A phenylalanine at the end of a β-strand marked this site on an acyl-CoA thioesterase from Rhodocyclales. Beside that strand lay a helix bearing both hydrophobic and polar side chains. A 64-residue minibinder set its own third strand against the target's strand and its helix against the target's helix.

Target sequence: MTLLPAVPVEIRELVLPMLANHHGTLFAGQGLQLMAKVAFMAARSLANCEVVMAGASAIDFLSPIPIGHVLTLRGQVVRVGRSSMTVQVTGLSEKAGSPATEVLGGTFEMVAIDADGRPCPIALP

Starting binder: MKYEFEFKVGGSTVIVRIKVIEVSADGHYYRFDIEIISEKPLSPDEVEKILSQAADKLFDQIIN

The two are predicted to dock like this:
């Protein structure tokens, strides 16, 4: 049995004031949106077809993310079913001169679909 | 606790259900599960926007 050949997908975002609430930390919606984007990118890269998101579990907002930090999100497909995929996403926050800390996490359930919107099989190498 | 948010996308209704699993005593840590219910497939852009709005609505309700 071949292990999943899943290469992590990564994006980075600078937390600017326009993305932050009145407490100076990233809006929850911005954090979740970025996690979802990474999940779509990871799933599409593996399946090579359109994907939809069925849901998410264990979505963790571990700590507030201040303005001026760089948020790095990584997504990796960790399970492949017939038409479904599970993507694990982690988010790290860092400021210059300080170690990165984990601030976001989540598991996203993705489904590959054909042109008619029906689940289609994922072909693994 | 369970929350439900309704969105309109291209004339159809999308329901986002959120189950809050844990909130820390200091209010800084949150864990939740999300279910998206839609009659037709949603594009990545549509999902990202809906989830962003749902999370902000959720935090407005649990913080207030």
């Amino acid at each position: 049995m071949t292990l999943l050949p899943a290469v992590p997908v990564e994006i980075r975002e600078l937390v600017l004031p326009m993305l932050a609430n009145h407490h100076g930390t990233l809006f929850a919606g911005q954090g979740l949106q970025l996690m979802a984007k990474v999940a779509f990118m990871a799933a599409r890269s593996l399946a090579n077809c359109e994907v939809v998101m069925a849901g998410a579990s264990a979505i963790d907002f571990l700590s507030p993310i201040p303005i001026g930090h760089v948020l790095t999100l990584r997504g990796q497909v960790v399970r492949v079913g017939r038409s479904s995929m599970t993507v694990q996403v982690t988010g790290l926050s860092e400021k210059a001169g300080s170690p990165a800390t984990e601030v976001l996490g989540g598991t996203f359930e993705m489904v590959a679909i054909d042109a008619d919107g029906r689940p289609c099989p994922i072909a693994l190498p | 606790m369970k929350y439900e948010f309704e969105f309109k996308v291209g004339g159809s209704t999308v329901i986002v259900r959120i189950k809050v699993i844990e909130v820390s005593a200091d209010g800084h840590y949150y864990r939740f599960d999300i279910e998206i219910i839609s009659e037709k497939p949603l594009s990545p852009d549509e999902v990202e926007k809906i989830l962003s709005q749902a999370a902000d609505k959720l935090f407005d309700q649990i913080i207030n």

All structures and effects described here came from computation, and none was measured by experiment. Each variant carried swaps in the binder and was compared with the baseline, the best design up to that point.

## Variant 1: positions 28 and 31

Swapping histidine 28 to isoleucine and arginine 31 to isoleucine made the modelled interface deteriorate sharply. Loop residue 28 moved from target Pro64 to His23, and strand residue 31, now uncharged, lost its salt bridge to target Asp60. The binder settled differently, giving up hydrogen bonds from its Tyr29 and Tyr30.

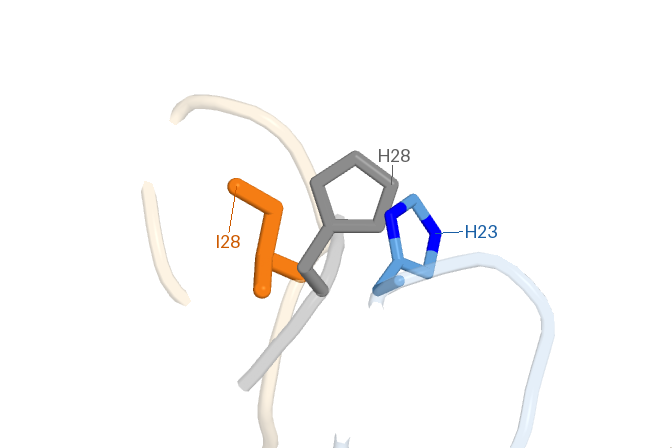
Histidine 28 to isoleucine near target His23, with the old side chain gray, the new one orange and the target blue. These views use one predicted model apiece and draw its polar contacts as dashes; the text counts only contacts that most of the models share.

## Variant 2: positions 31 and 36

Arginine 31 to valine with isoleucine 36 to methionine gave a large predicted loss. Met36 kept target Met53 and added Gly55 and a backbone hydrogen bond to Ala56. However, the binder moved again, and target Asp60 lost both the salt bridge and its bond to binder Tyr29, suggesting that this carboxylate helped hold the strands in register.

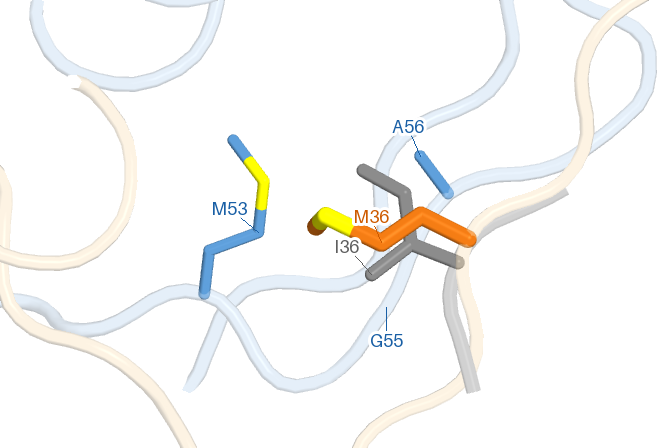
Isoleucine 36 to methionine beside target Met53, Gly55 and Ala56.

## Variant 3: positions 42 and 51

Leucine 42 to phenylalanine and leucine 51 to isoleucine were predicted to be very damaging. Loop residue 42 still only grazed target Val52, and helix residue 51 still met target Leu32 and Met53. Binder Glu48 lost its salt bridge to target Lys37, and binder Ser52 its hydrogen bond to target Gly29, perhaps because β-branching at 51 disturbed the helix's seating.

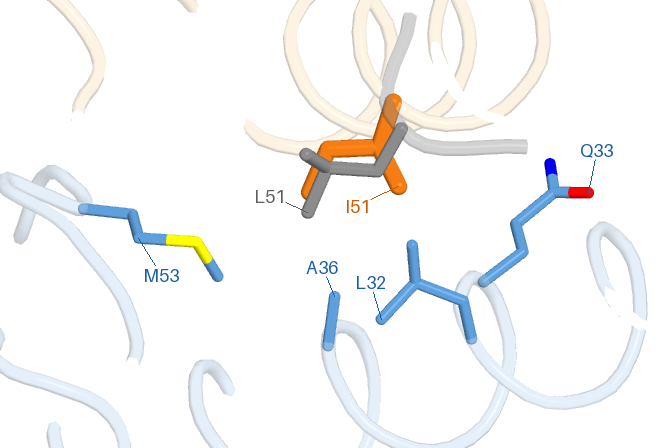
Leucine 51 to isoleucine among target Leu32, Gln33, Ala36 and Met53.

## Variant 4: positions 31 and 33

With arginine 31 to lysine and aspartate 33 to asparagine, the design was expected to be a weaker binder. Lys31 preserved the salt bridge to target Asp60, and Asn33 the hydrogen bond to the target's Ala58 backbone, so the contacts left the decline unexplained.

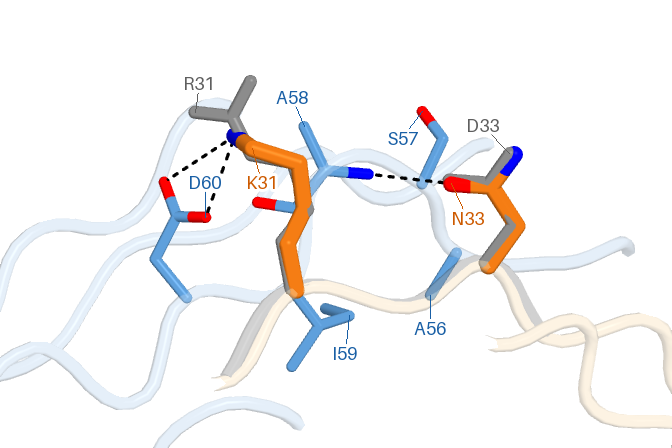
Arginine 31 to lysine and aspartate 33 to asparagine along target Ala56 to Asp60.

## Variant 5: positions 34 and 35

Isoleucine 34 to valine plus glutamate 35 to isoleucine was predicted to be tolerated. The shorter Val34 no longer reached target Leu32 but kept its backbone hydrogen bond to Ala56. Ile35 merely brushed target Ala54 and Gly55. Strand pairing probably mattered more here than side-chain contact.

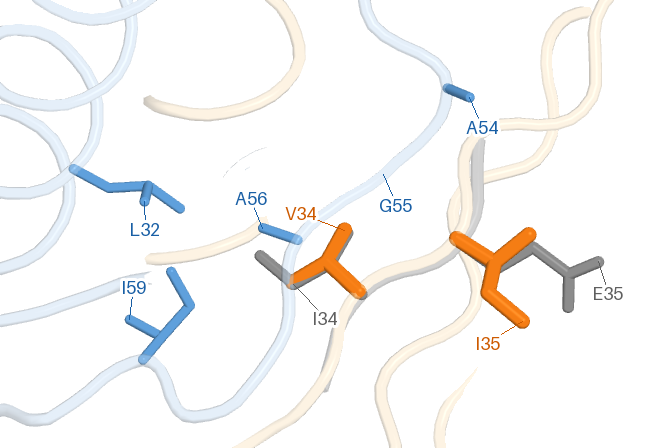
Isoleucine 34 to valine and glutamate 35 to isoleucine near target Leu32 and Ala54 to Ala56.

## Variant 6: positions 32 and 52

The modelled interface deteriorated badly on swapping phenylalanine 32 to histidine and serine 52 to asparagine. Binder Phe32 had rested against target Ile59 and Phe61, a hydrophobic surface apparently ill suited to polar histidine, which kept only glancing contact and lost the backbone bond to Ile59. Asn52 bonded to target Gln33 instead of Gly29, and the binder slid out of place.

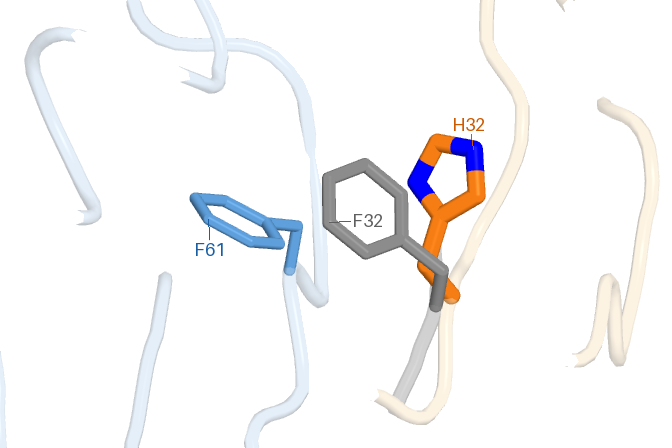
Phenylalanine 32 to histidine beside target Phe61.

## Variant 7: positions 51 and 56

Leucine 51 to lysine, together with aspartate 56 to asparagine, was expected to reduce affinity severely. No reliable placement of the binder emerged. Binder Leu51 had lain against target Leu32 and Met53, where burying a charge would probably be costly, while binder Asp56 had bonded to the target's Gly29 backbone.

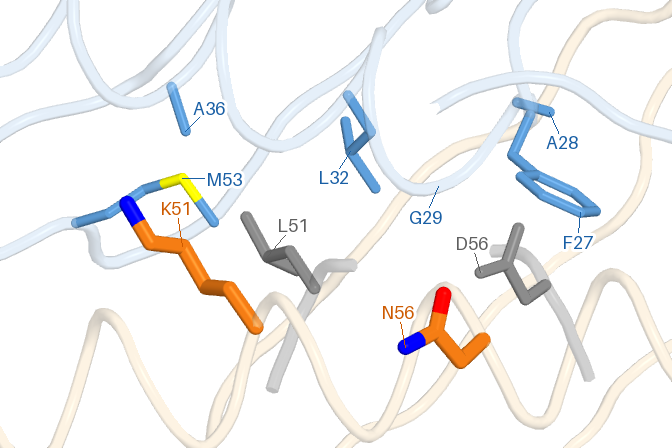
Leucine 51 to lysine and aspartate 56 to asparagine near target Gly29, Leu32 and Met53.

## Variant 8: positions 48 and 51

A predicted loss followed from glutamate 48 to lysine and leucine 51 to isoleucine. Lys48 stayed beside target Lys37 but gave up the salt bridge and the contact with Gln33. Ile51 retained target Leu32 but not Met53. Either swap could have loosened the helix's fit.

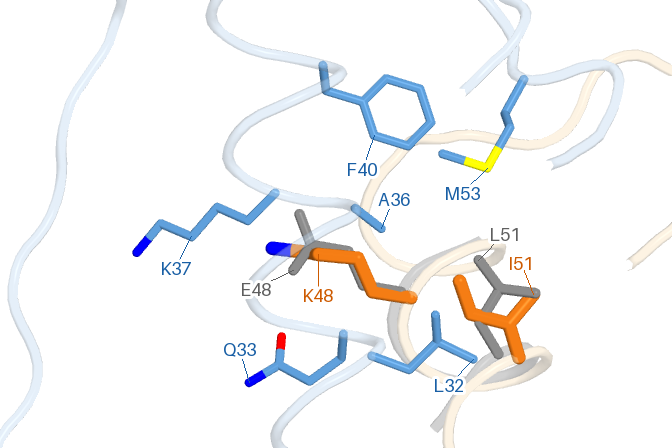
Glutamate 48 to lysine and leucine 51 to isoleucine near target Leu32, Gln33, Lys37 and Met53.

## Variant 9: positions 55 and 56

On swapping alanine 55 to methionine and aspartate 56 to asparagine, the modelled interface improved. Binder Ala55 had touched target Ala28 and Leu32; methionine also reached Gly29 and Phe61, plausibly filling spare room between the target's helix and strand. Asn56 kept the hydrogen bond to target Gly29, and binder Phe32 gained a backbone bond to target Ala58. Both swaps entered the baseline.

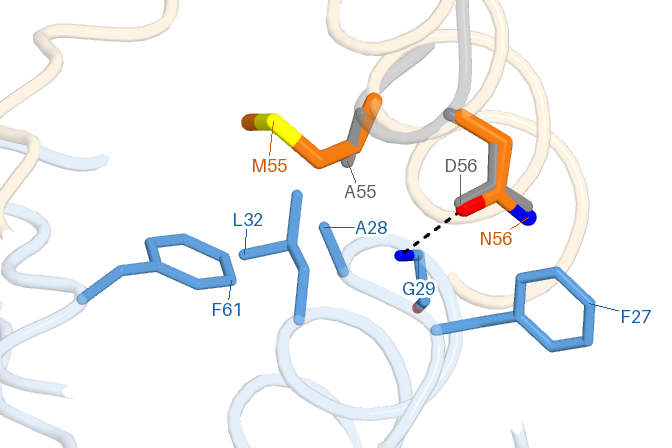
Alanine 55 to methionine and aspartate 56 to asparagine beside target Ala28, Gly29, Leu32 and Phe61.

## Variant 10: positions 47 and 48

Valine 47 to lysine and glutamate 48 to tryptophan brought a steep predicted loss, and the complex could not be modelled with confidence. The likely problems were a charge where valine had met target Phe40 and Met53, and a bulky ring where glutamate had paired with target Lys37.

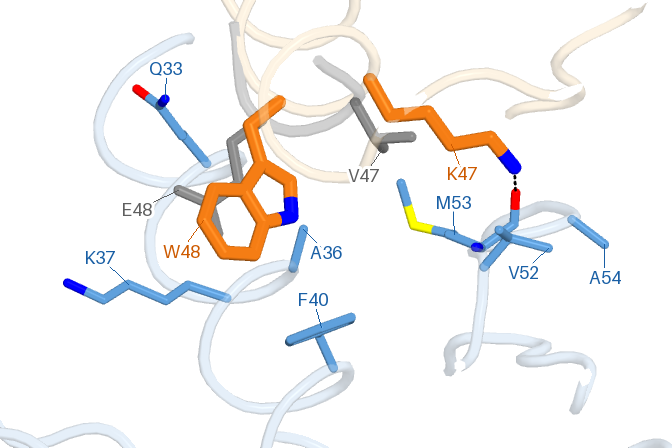
Valine 47 to lysine and glutamate 48 to tryptophan near target Lys37, Phe40 and Met53.

## Variant 11: positions 30 and 51

Tyrosine 30 to phenylalanine with leucine 51 to lysine was expected to make a far weaker binder. Again no dependable binding position was found. Residue 30 had bonded to target Phe61 through its backbone, which phenylalanine could also do, so suspicion fell on the recurring lysine beside target Leu32.

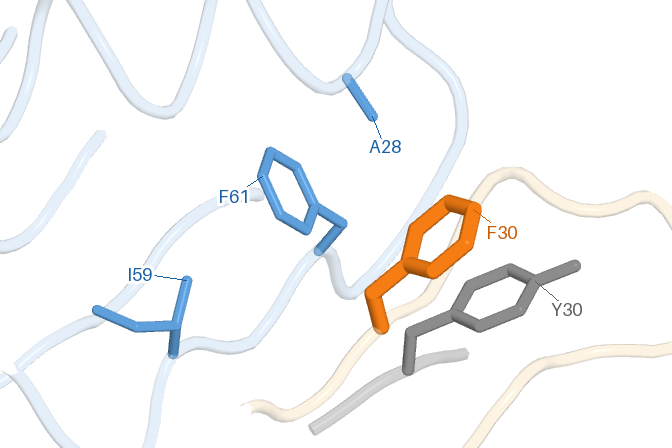
Tyrosine 30 to phenylalanine near target Ala28, Ile59 and Phe61.

## Variant 12: positions 51 and 55

Leucine 51 to valine and methionine 55 to leucine were predicted to be highly damaging. Both residues kept their target partners, so their own contacts explained little. The salt bridge from binder Glu48 to target Lys37 disappeared, hinting that side-chain shape affected how the helix sat.

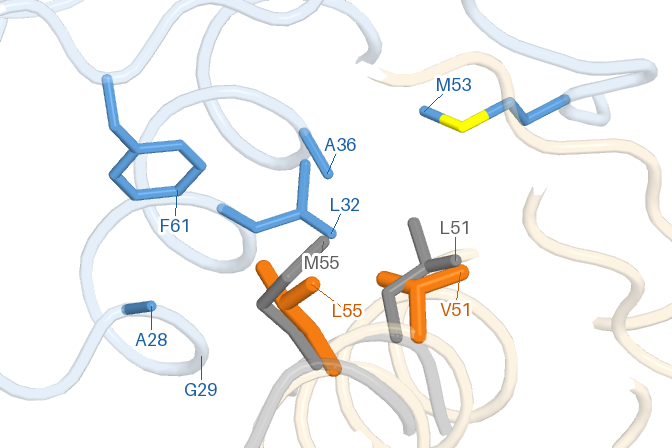
Leucine 51 to valine and methionine 55 to leucine around target Ala28, Leu32 and Phe61.

## Variant 13: positions 48 and 56

Glutamate 48 to arginine and asparagine 56 to aspartate left the modelled interface essentially unchanged. Arg48 placed a like charge near target Lys37 but formed hydrogen bonds to the side chain and backbone of target Gln33, which may have compensated for the missing salt bridge. Asp56 bonded to target Gly29 as asparagine had. Neither swap was kept.

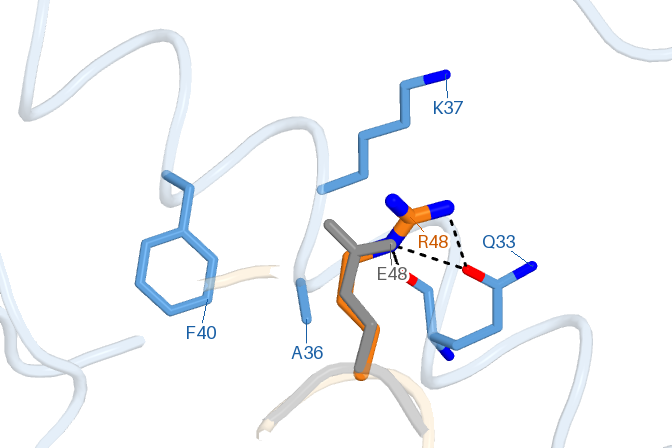
Glutamate 48 to arginine beside target Gln33 and Lys37.

## Variant 14: positions 32 and 34

Phenylalanine 32 to tryptophan and isoleucine 34 to phenylalanine were expected to reduce affinity greatly. The larger rings touched more of the target, Trp32 adding Leu32 and Phe34 reaching Met53, Ile59 and Phe108. Yet the binder's helix lost its hydrogen bonds to target Gly29 and its salt bridge to Lys37, as though the extra bulk had levered it away.

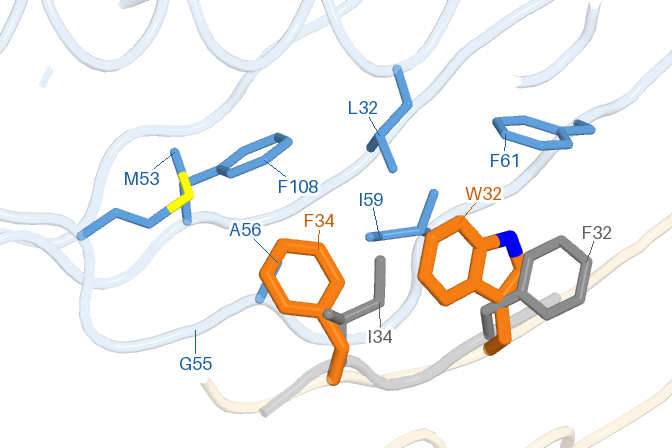
Phenylalanine 32 to tryptophan and isoleucine 34 to phenylalanine among target Leu32, Met53, Ile59, Phe61 and Phe108.

## Variant 15: positions 29 and 48

After tyrosine 29 to leucine and glutamate 48 to serine, the modelled interface deteriorated markedly. Leu29 kept target Leu62 but had no hydroxyl to offer Asp60. The short Ser48 touched target Gln33 and no longer reached Lys37. Polar links thus vanished from both loop and helix.

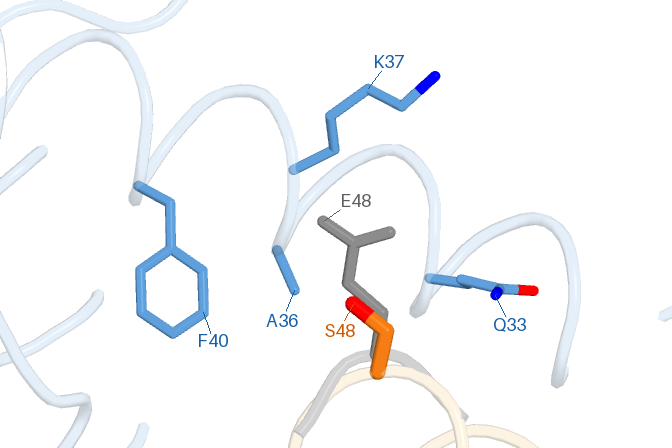
Glutamate 48 to serine near target Gln33 and Lys37.

## Variant 16: positions 47 and 57

Valine 47 to threonine with lysine 57 to glycine was predicted to be advantageous. Threonine, similar in shape to valine, stayed against target Phe40 and Met53, and helix residue 57 had no lasting target contact in either form. The contacts did not account for the gain. Both swaps were carried forward.

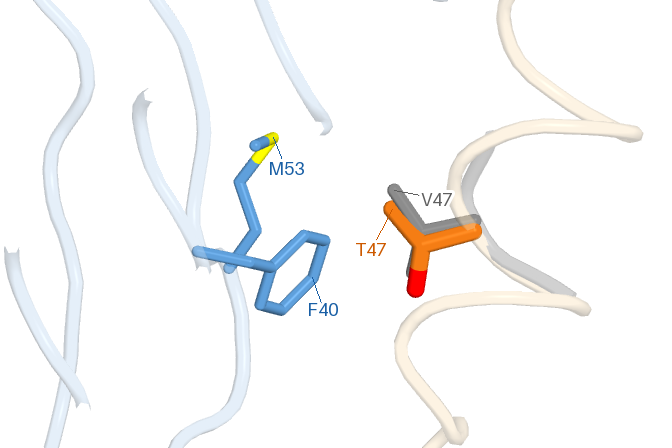
Valine 47 to threonine beside target Phe40 and Met53.

## Variant 17: positions 50 and 59

Isoleucine 50 to valine and phenylalanine 59 to methionine were predicted to be neutral. Helix residue 50 made no persistent target contact. Binder Phe59 had leaned on target Ala28 and Phe61, whereas methionine only skimmed Ala28, suggesting that the ring was dispensable. The baseline stood.

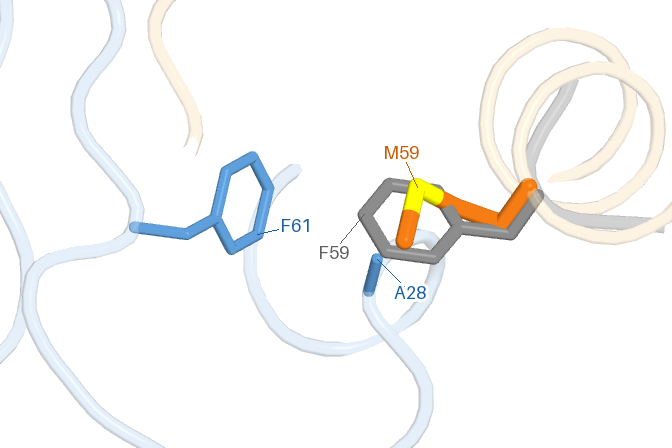
Phenylalanine 59 to methionine near target Ala28 and Phe61.

## The resulting design

Variant 16 was the best overall, with a confidently modelled interface that improved on the start. It carried valine 47 to threonine, alanine 55 to methionine, aspartate 56 to asparagine and lysine 57 to glycine.

Final binder: MKYEFEFKVGGSTVIVRIKVIEVSADGHYYRFDIEIISEKPLSPDETEKILSQAMNGLFDQIIN

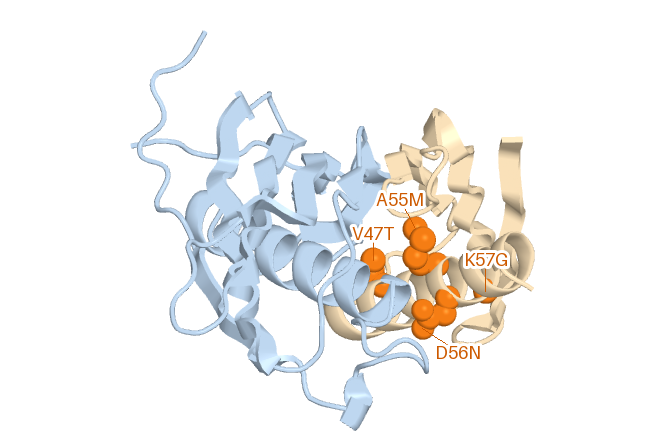
The final complex, with the target pale blue, the binder pale orange and side chains that differ from the start as orange spheres.

## What the target wanted

Because swaps came in pairs, preferences at single positions remained inferences. The predictions favored a binder strand paired with the target's Ala54 to Phe61 backbone, with Tyr29 and Arg31 engaging target Asp60. They favored phenylalanine at binder position 32, against target Ile59 and Phe61, and a modest aliphatic residue at 34.

On the binder's helix, they favored Leu51 against target Leu32 and Met55 reaching toward target Phe61. Ser52 and asparagine or aspartate at 56 supplied hydrogen bonds to the target's Gly29 backbone. Position 47 suited a small, uncharged residue against target Phe40 and Met53, and position 48 a long polar one, glutamate or arginine, spanning target Gln33 and Lys37.

The predictions weighed against lysine at binder position 47 or 51, β-branching at 51, histidine at 32, enlarging 32 and 34 together, and leaving target Asp60 without its polar partners.